Side-chain swaps in a minibinder against a winged helix-turn-helix regulator

The target is a winged helix-turn-helix transcriptional regulator from a Nanoarchaeota archaeon.

Target sequence: MEENDQSVFVEVFGDNPVIKILDVMISGRGFDYSKADLVRCANISMATVNRELPKLIEKGIIKYTRKIGKAKLYVLNYDSSIAHDIVKLRNTIINDIINREFGSEVKPIELEPVEQKVAVAH

Starting binder sequence: GERKIKKAIRIAKGLINTLVQALEQAQKRLKTADPSEKEDLIEIAEALTKGYIEELKQLLEAAAKSEKKQ

Co-folded model of the target and the binder:
Amino acid sequence: MEENDQSVFVEVFGDNPVIKILDVMISGRGFDYSKADLVRCANISMATVNRELPKLIEKGIIKYTRKIGKAKLYVLNYDSSIAHDIVKLRNTIINDIINREFGSEVKPIELEPVEQKVAVAH
Amino acid sequence: GERKIKKAIRIAKGLINTLVQALEQAQKRLKTADPSEKEDLIEIAEALTKGYIEELKQLLEAAAKSEKKQ
Repeated sequence: MEENDQSVFVEVFGDNPVIKILDVMISGRGFDYSKADLVRCANISMATVNRELPKLIEKGIIKYTRKIGKAKLYVLNYDSSIAHDIVKLRNTIINDIINREFGSEVKPIELEPVEQKVAVAH
Repeated sequence: GERKIKKAIRIAKGLINTLVQALEQAQKRLKTADPSEKEDLIEIAEALTKGYIEELKQLLEAAAKSEKKQ
């Protein structure tokens, strides 16, 4: 996987830590992630995760789910309208690119969030 | 033309890479999940995969129509 093949979400909003964390969590929405998972998946330092993740939790965009061993896990907070709208924005960007870049005749679709079956129950 | 196909390939690669990363996360969680949790993880993975496949189909259809008309 090459960094030049970054998602359109990161491409549009910029290659910065908050956007990269959000991109990972909206792309794998429904799965929870440890801080180490975010370091690996978002390609950012643990220091960066430690600085930015608490801010996203405070805003209610990301929530703590559970602990497996010593690792705390976090998931995109589907109880948040902000989180819902971020997922919709990602979907809108993809549909806009299809329509604008390729002159699409296909109708835009809105992919359903996978919020109802979060694998993080106690 | 060639530019549109190159753009379509780049965007498709990004979608595929994102799906692969999400499925690798699911695989990691499955290793420690109990049976009820495994069922939920598989359902989530299935839903994400269907969504990504639909996006790829729409992208490829649009690129094909654009190339033929251009």

All structures and outcomes here are computed predictions, with no experimental confirmation.

1. What the binder swaps p.Lys4Asp, p.Gln21Asn and p.Glu55Ser produce is far weaker predicted binding than the starting design, which remains the reference. The variant cannot be placed reliably, so its contacts are unknown. Originally, binder Lys4 and Gln21 hydrogen-bond to the target backbone at Glu101 and Cys41, and binder Glu55 forms a salt bridge with target Arg90. Any of these could matter.

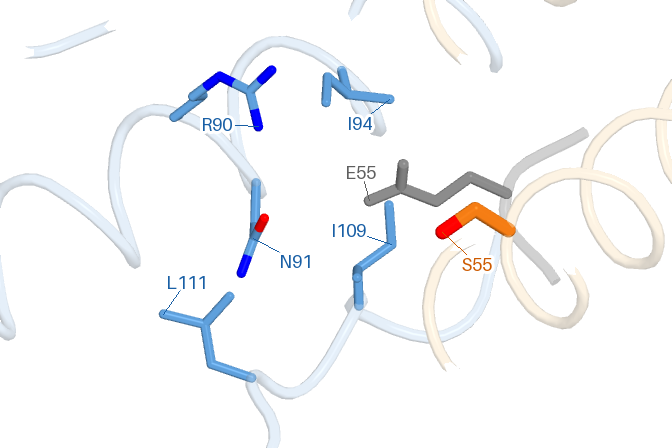
The p.Glu55Ser swap, with the old side chain gray, the new one orange, and target residues including Arg90 and Ile94 blue. Dashes in these pictures mark polar contacts in a single prediction; the discussion ignores those that don't recur across predictions.

2. The sequence containing p.Gln21Leu, p.Arg29Asn and p.Gln58Asn is predicted to bind more tightly and becomes the reference. In the binder's first helix, Asn29 gives up arginine's salt bridges but hydrogen-bonds to target Asp32 and rests against Phe31. Removing a positive charge near target Arg66 may help, since that residue now hydrogen-bonds to binder Thr32. Binder Leu21 only grazes target Cys41, and binder Asn58 meets target Val106.

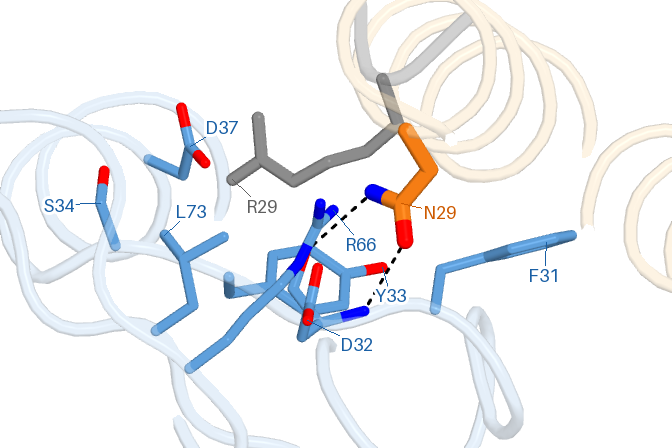
The p.Arg29Asn swap beside target Phe31, Asp32, Asp37 and Arg66.

3. In silico, the affinity of the p.Arg10Ser, p.Gln25Glu and p.Glu55Ala variant declines sharply relative to the reference. No dependable binding geometry emerges. The swaps remove the charges that pair with target Glu11 and Arg90, and put an acid where binder Gln25 meets target Asp37, all plausible costs.

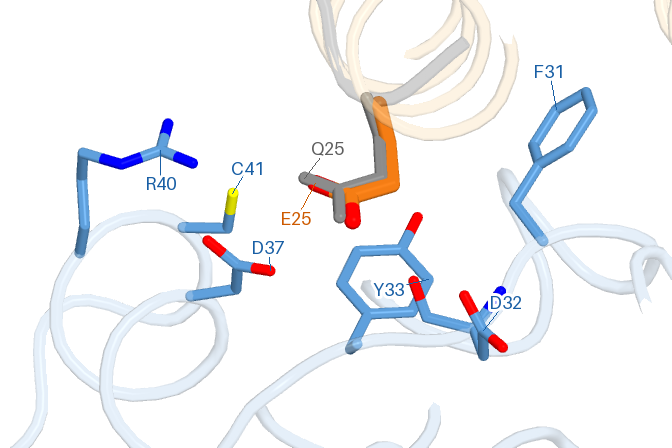
The p.Gln25Glu swap with target Asp32, Asp37 and Arg40.

4. What p.Lys7Ala, p.Asn29Gln and p.Glu55Leu produce is much weaker modelled binding. Binder Ala7 still touches target Glu101, and binder Leu55 lies against target Ile109 and Leu111, but the salt bridges to Glu101 and Arg90 are gone. Nonpolar contact seems a poor substitute. Binder Gln29 keeps its hydrogen bonds to target Asp32 but leaves Phe31.

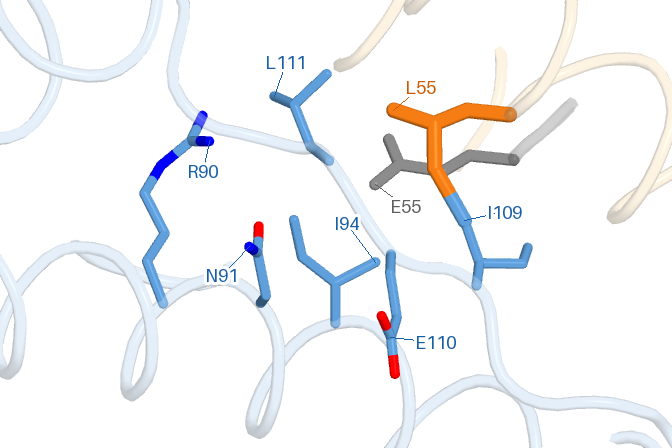
The p.Glu55Leu swap near target Arg90, Ile109 and Leu111.

5. The sequence containing p.Asn29Gln, p.Tyr52Ser and p.Ser66Ala is predicted to bind more loosely. Binder Ser52 appears too short to keep tyrosine's hydrogen bond to the backbone of target Ser27, while binder Ala66 retains contact with target Phe102. As in the previous variant with Gln29, binder Thr32 stops hydrogen-bonding to target Arg66.

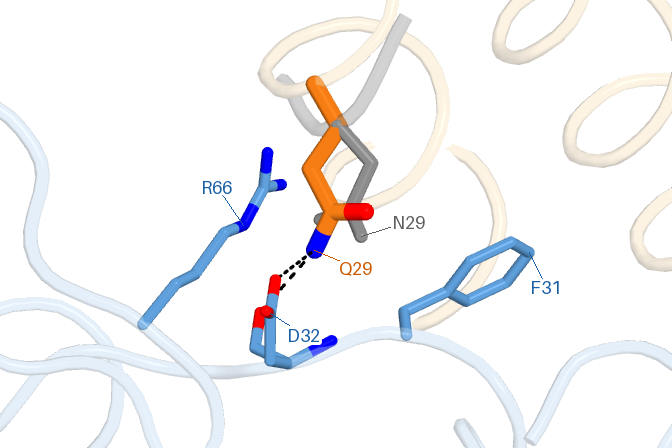
The p.Asn29Gln swap beside target Phe31, Asp32 and Arg66.

6. In silico, affinity declines with p.Gly14His, p.Asp40Glu and p.Asn58Trp. Binder Trp58 spreads over a target patch including Ile98, Val106 and Pro108, and hydrogen-bonds to the Lys107 backbone. Binder His14 meets target Ser7 and Val8, while binder Glu40 stays peripheral. These added contacts do not explain the decline.

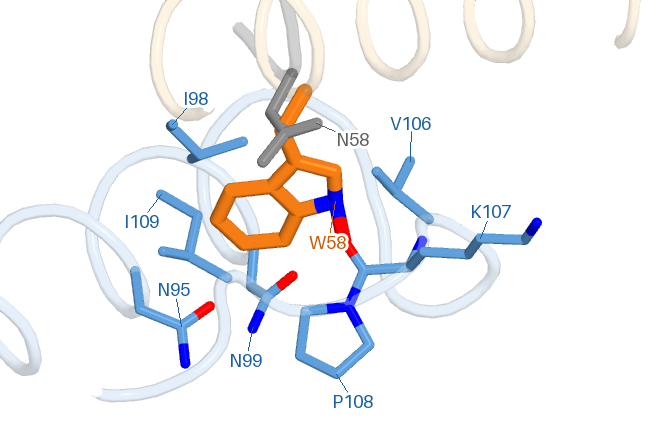
The p.Asn58Trp swap among target Ile98, Val106, Lys107 and Pro108.

7. What p.Gly14Ser, p.Thr18Ser and p.Ala47Val produce is tighter predicted binding, and all three pass into the new reference. On the binder's second helix, Val47 settles against target Val114, which alanine scarcely reaches, and on the first, Gln25 gains contact with target Phe31. Both serines touch the target only lightly. Better nonpolar fit is a reasonable explanation, though no swap is tested alone.

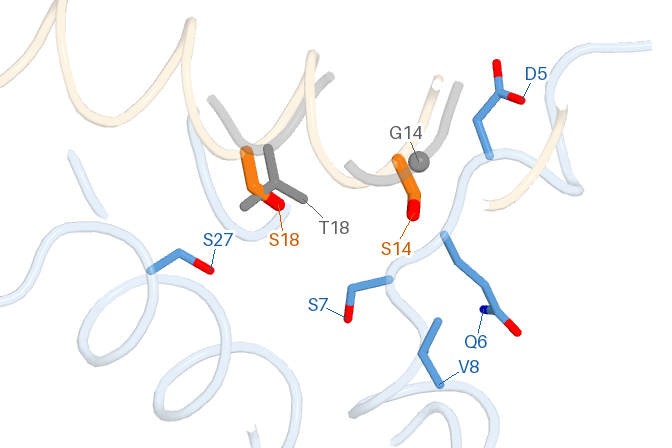
The p.Gly14Ser and p.Thr18Ser swaps with target Asp5 through Val8 and Ser27.

8. The sequence containing p.Arg10Gln, p.Glu43Leu and p.Glu55Phe is expected to bind far more loosely. Salt bridges to target Glu11, Lys117 and Arg90 disappear together. Binder Leu43 finds target Val118, and binder Phe55 covers target Asn91, Ile94, Ile109 and Leu111, yet this packing apparently cannot repay the lost charge pairing.

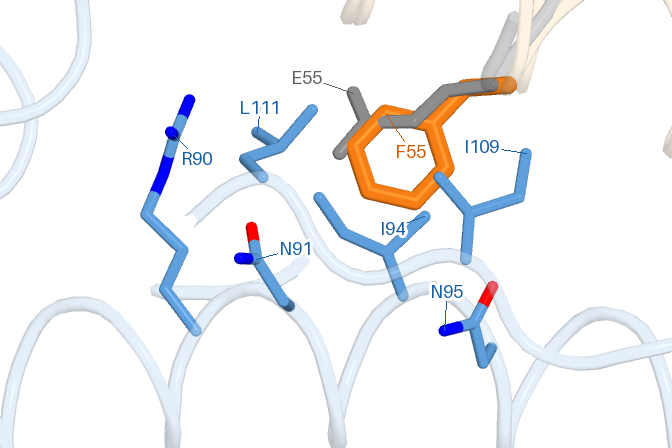
The p.Glu55Phe swap near target Arg90, Ile94, Ile109 and Leu111.

9. In silico, the p.Lys13Arg, p.Thr32Gln and p.Gly51Glu variant's affinity is on par with the reference, which is kept. Binder Glu51 gains a salt bridge to target Arg29 and a hydrogen bond to the Glu112 backbone. Binder Gln32 stays on target Ile68 but loses threonine's bonds to Arg66, and binder Arg13 makes no lasting contact. Gains and losses may cancel, or each may count for little.

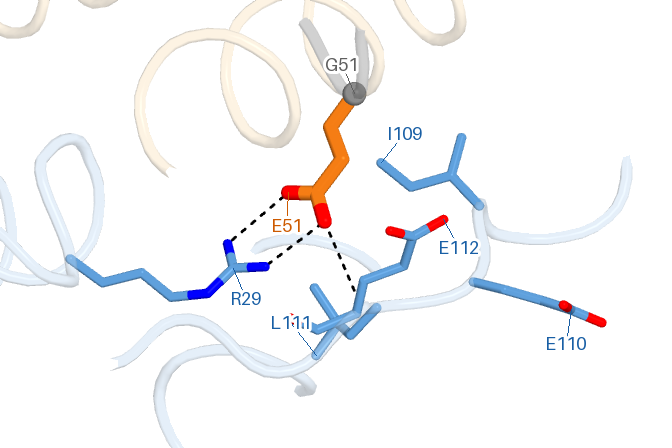
The p.Gly51Glu swap with target Arg29, Ile109 and Glu112.

10. What p.Ala22Leu, p.Gln25Tyr and p.Lys65Gly produce is weaker computed binding. Binder Tyr25 still hydrogen-bonds to target Asp37 and Arg40, but loses the Asp32 backbone bond and the contact with Phe31, which binder Leu22 now leans on. Glutamine may simply fit better, and the flexible Gly65 could also loosen the binder's second helix.

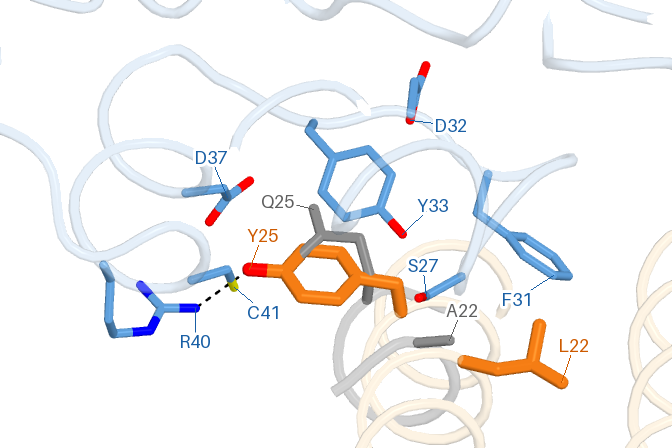
The p.Gln25Tyr and p.Ala22Leu swaps beside target Phe31, Asp32, Asp37 and Arg40.

11. The sequence containing p.Thr32Gln, p.Ala45Gln and p.Asn58Trp binds with essentially unchanged predicted tightness, so the reference stands. Binder Trp58 again covers the target around Ile98 and Val106 without evident benefit, and binder Gln45 only brushes target Phe31. Binder Gln32 again forgoes hydrogen bonds to target Arg66, suggesting that they are dispensable, perhaps because binder Glu37 pairs with that arginine in both variants.

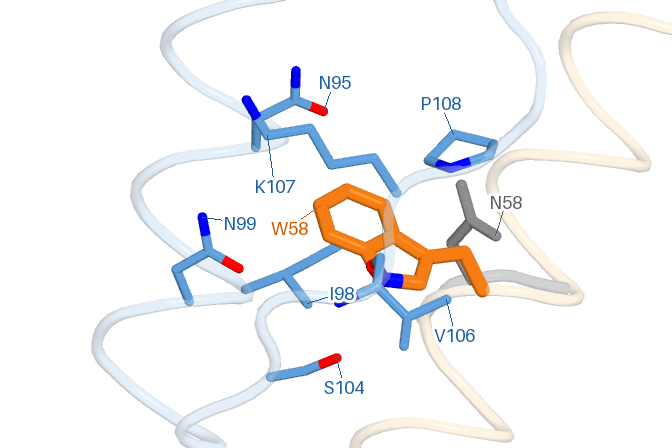
The p.Asn58Trp swap among target Asn95, Ile98, Val106 and Pro108.

12. In silico, affinity falls below the reference with p.Ala8Met, p.Gln25Val and p.Ala62Val. Binder Met8 and Val62 both preserve contact with target Phe102. Binder Val25 touches only target Tyr33, and its side chain cannot hydrogen-bond to Asp32, Asp37 or Arg40. Losing that polar network is the likeliest cause.

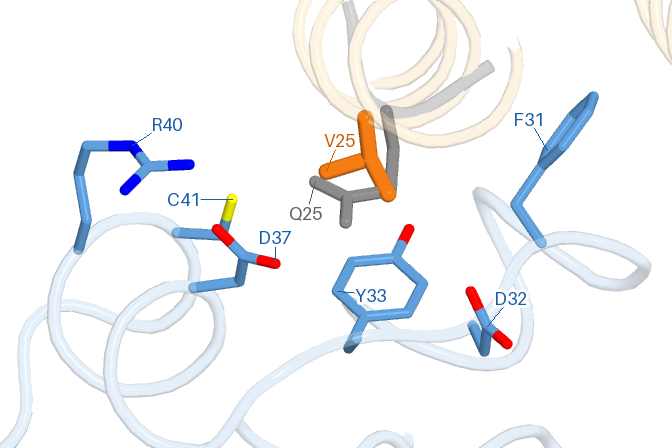
The p.Gln25Val swap with target Asp32, Tyr33, Asp37 and Arg40.

13. What p.Gln25Arg, p.Val47Ser and p.Glu55Leu produce is far weaker predicted binding. Binder Arg25 pairs with target Asp37 but brings its positive charge close to target Arg40. Binder Ser47 lets go of target Val114, and binder Leu55 cannot pair with target Arg90. Every replacement of Glu55 so far accompanies a large drop, which implicates its salt bridge without isolating it.

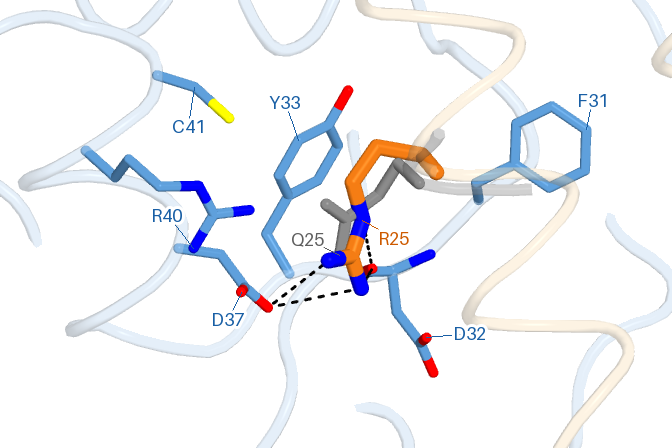
The p.Gln25Arg swap near target Phe31, Asp37 and Arg40.

14. The sequence containing p.Lys7Phe, p.Ala8Pro and p.Lys13His is modelled to bind more loosely. Binder Phe7 loses lysine's salt bridge to target Glu101 and, like binder His13, finds no stable partner, although binder Arg10 picks up Glu101. Binder Pro8 still meets target Phe102, but proline lacks a backbone hydrogen-bond donor and may distort the first helix.

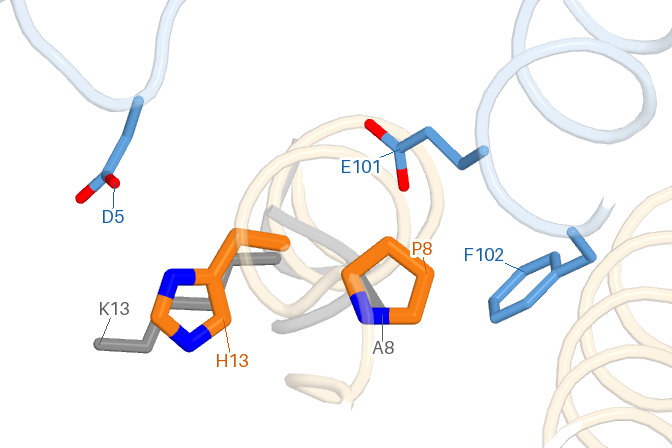
The p.Ala8Pro and p.Lys13His swaps with target Asp5, Glu101 and Phe102.

15. In silico, the affinity of the p.Arg10Lys, p.Gln25Arg and p.Asn29Arg variant declines steeply. Binder Lys10, Arg25 and Arg29 form salt bridges with target Glu11, Asp37 and Asp32, respectively. However, the hydrogen bond to target Arg40 is lost, binder Arg29 approaches the like charge of target Arg66, and binder Thr32 disengages. Added positive charge probably suits this mixed acidic and basic patch poorly.

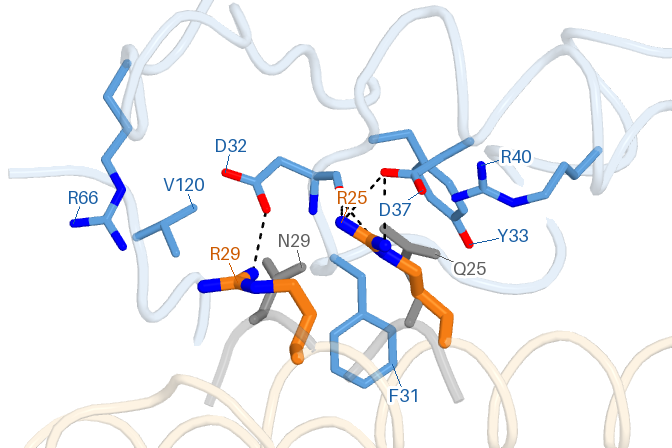
The p.Gln25Arg and p.Asn29Arg swaps beside target Asp32, Asp37, Arg40 and Arg66.

16. What p.Arg10Tyr, p.Gln25Glu and p.Leu59Trp produce is much weaker predicted binding. Binder Glu25 loses glutamine's hydrogen bonds and sits near target Asp32 and Asp37, where repulsion is likely. Binder Tyr10 trades a salt bridge with target Glu11 for a hydrogen bond. Binder Trp59, despite its size, only skims target Ile98 and Phe102, which leucine contacts well.

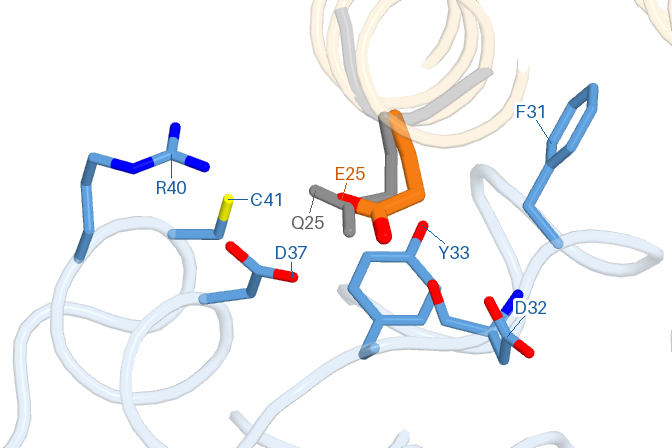
The p.Gln25Glu swap with target Phe31, Asp32, Tyr33 and Asp37.

The best design overall is variant 7, which carries p.Gly14Ser, p.Thr18Ser, p.Gln21Leu, p.Arg29Asn, p.Ala47Val and p.Gln58Asn. Its interface is modelled with confidence, and it is predicted to bind more tightly than the starting design.

Final binder sequence: GERKIKKAIRIAKSLINSLVLALEQAQKNLKTADPSEKEDLIEIAEVLTKGYIEELKNLLEAAAKSEKKQ

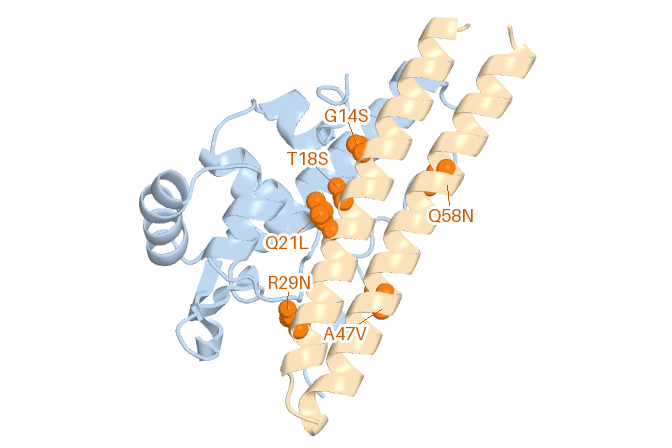
The whole final complex, with the target pale blue, the binder pale orange, and side chains that differ from the start as orange spheres.

Because swaps always come in groups, the preferences at single positions are inferences. On the binder's first helix, the predictions favor neutral amides, which both donate and accept hydrogen bonds, facing the target's mixed charges. Binder Gln25 engages target Asp37, Arg40 and the Asp32 backbone, and binder Asn29 engages target Asp32 and Phe31. Elsewhere they favor complementary charge, above all binder Glu55 opposite target Arg90, and less certainly binder Lys7, Arg10 and Glu43 opposite target Glu101, Glu11 and Lys117.

The favored packing comes from small and medium nonpolar side chains: binder Ala26, Leu41 and Ile44 around target Phe31, binder Ala8, Leu59, Ala62 and Ala63 around target Phe102, and binder Val47 on target Val114. Binder Tyr52 supplies the reach to bond with the backbone of target Ser27.

Within the binder, the predictions disfavor removing the acid at 55, replacing glutamine at 25, lengthening the side chain at 29, and probably putting proline at 8 or glycine at 65. Variants with large aromatics at 55, 58 or 59 bring no predicted gain, even when they cover more of the target.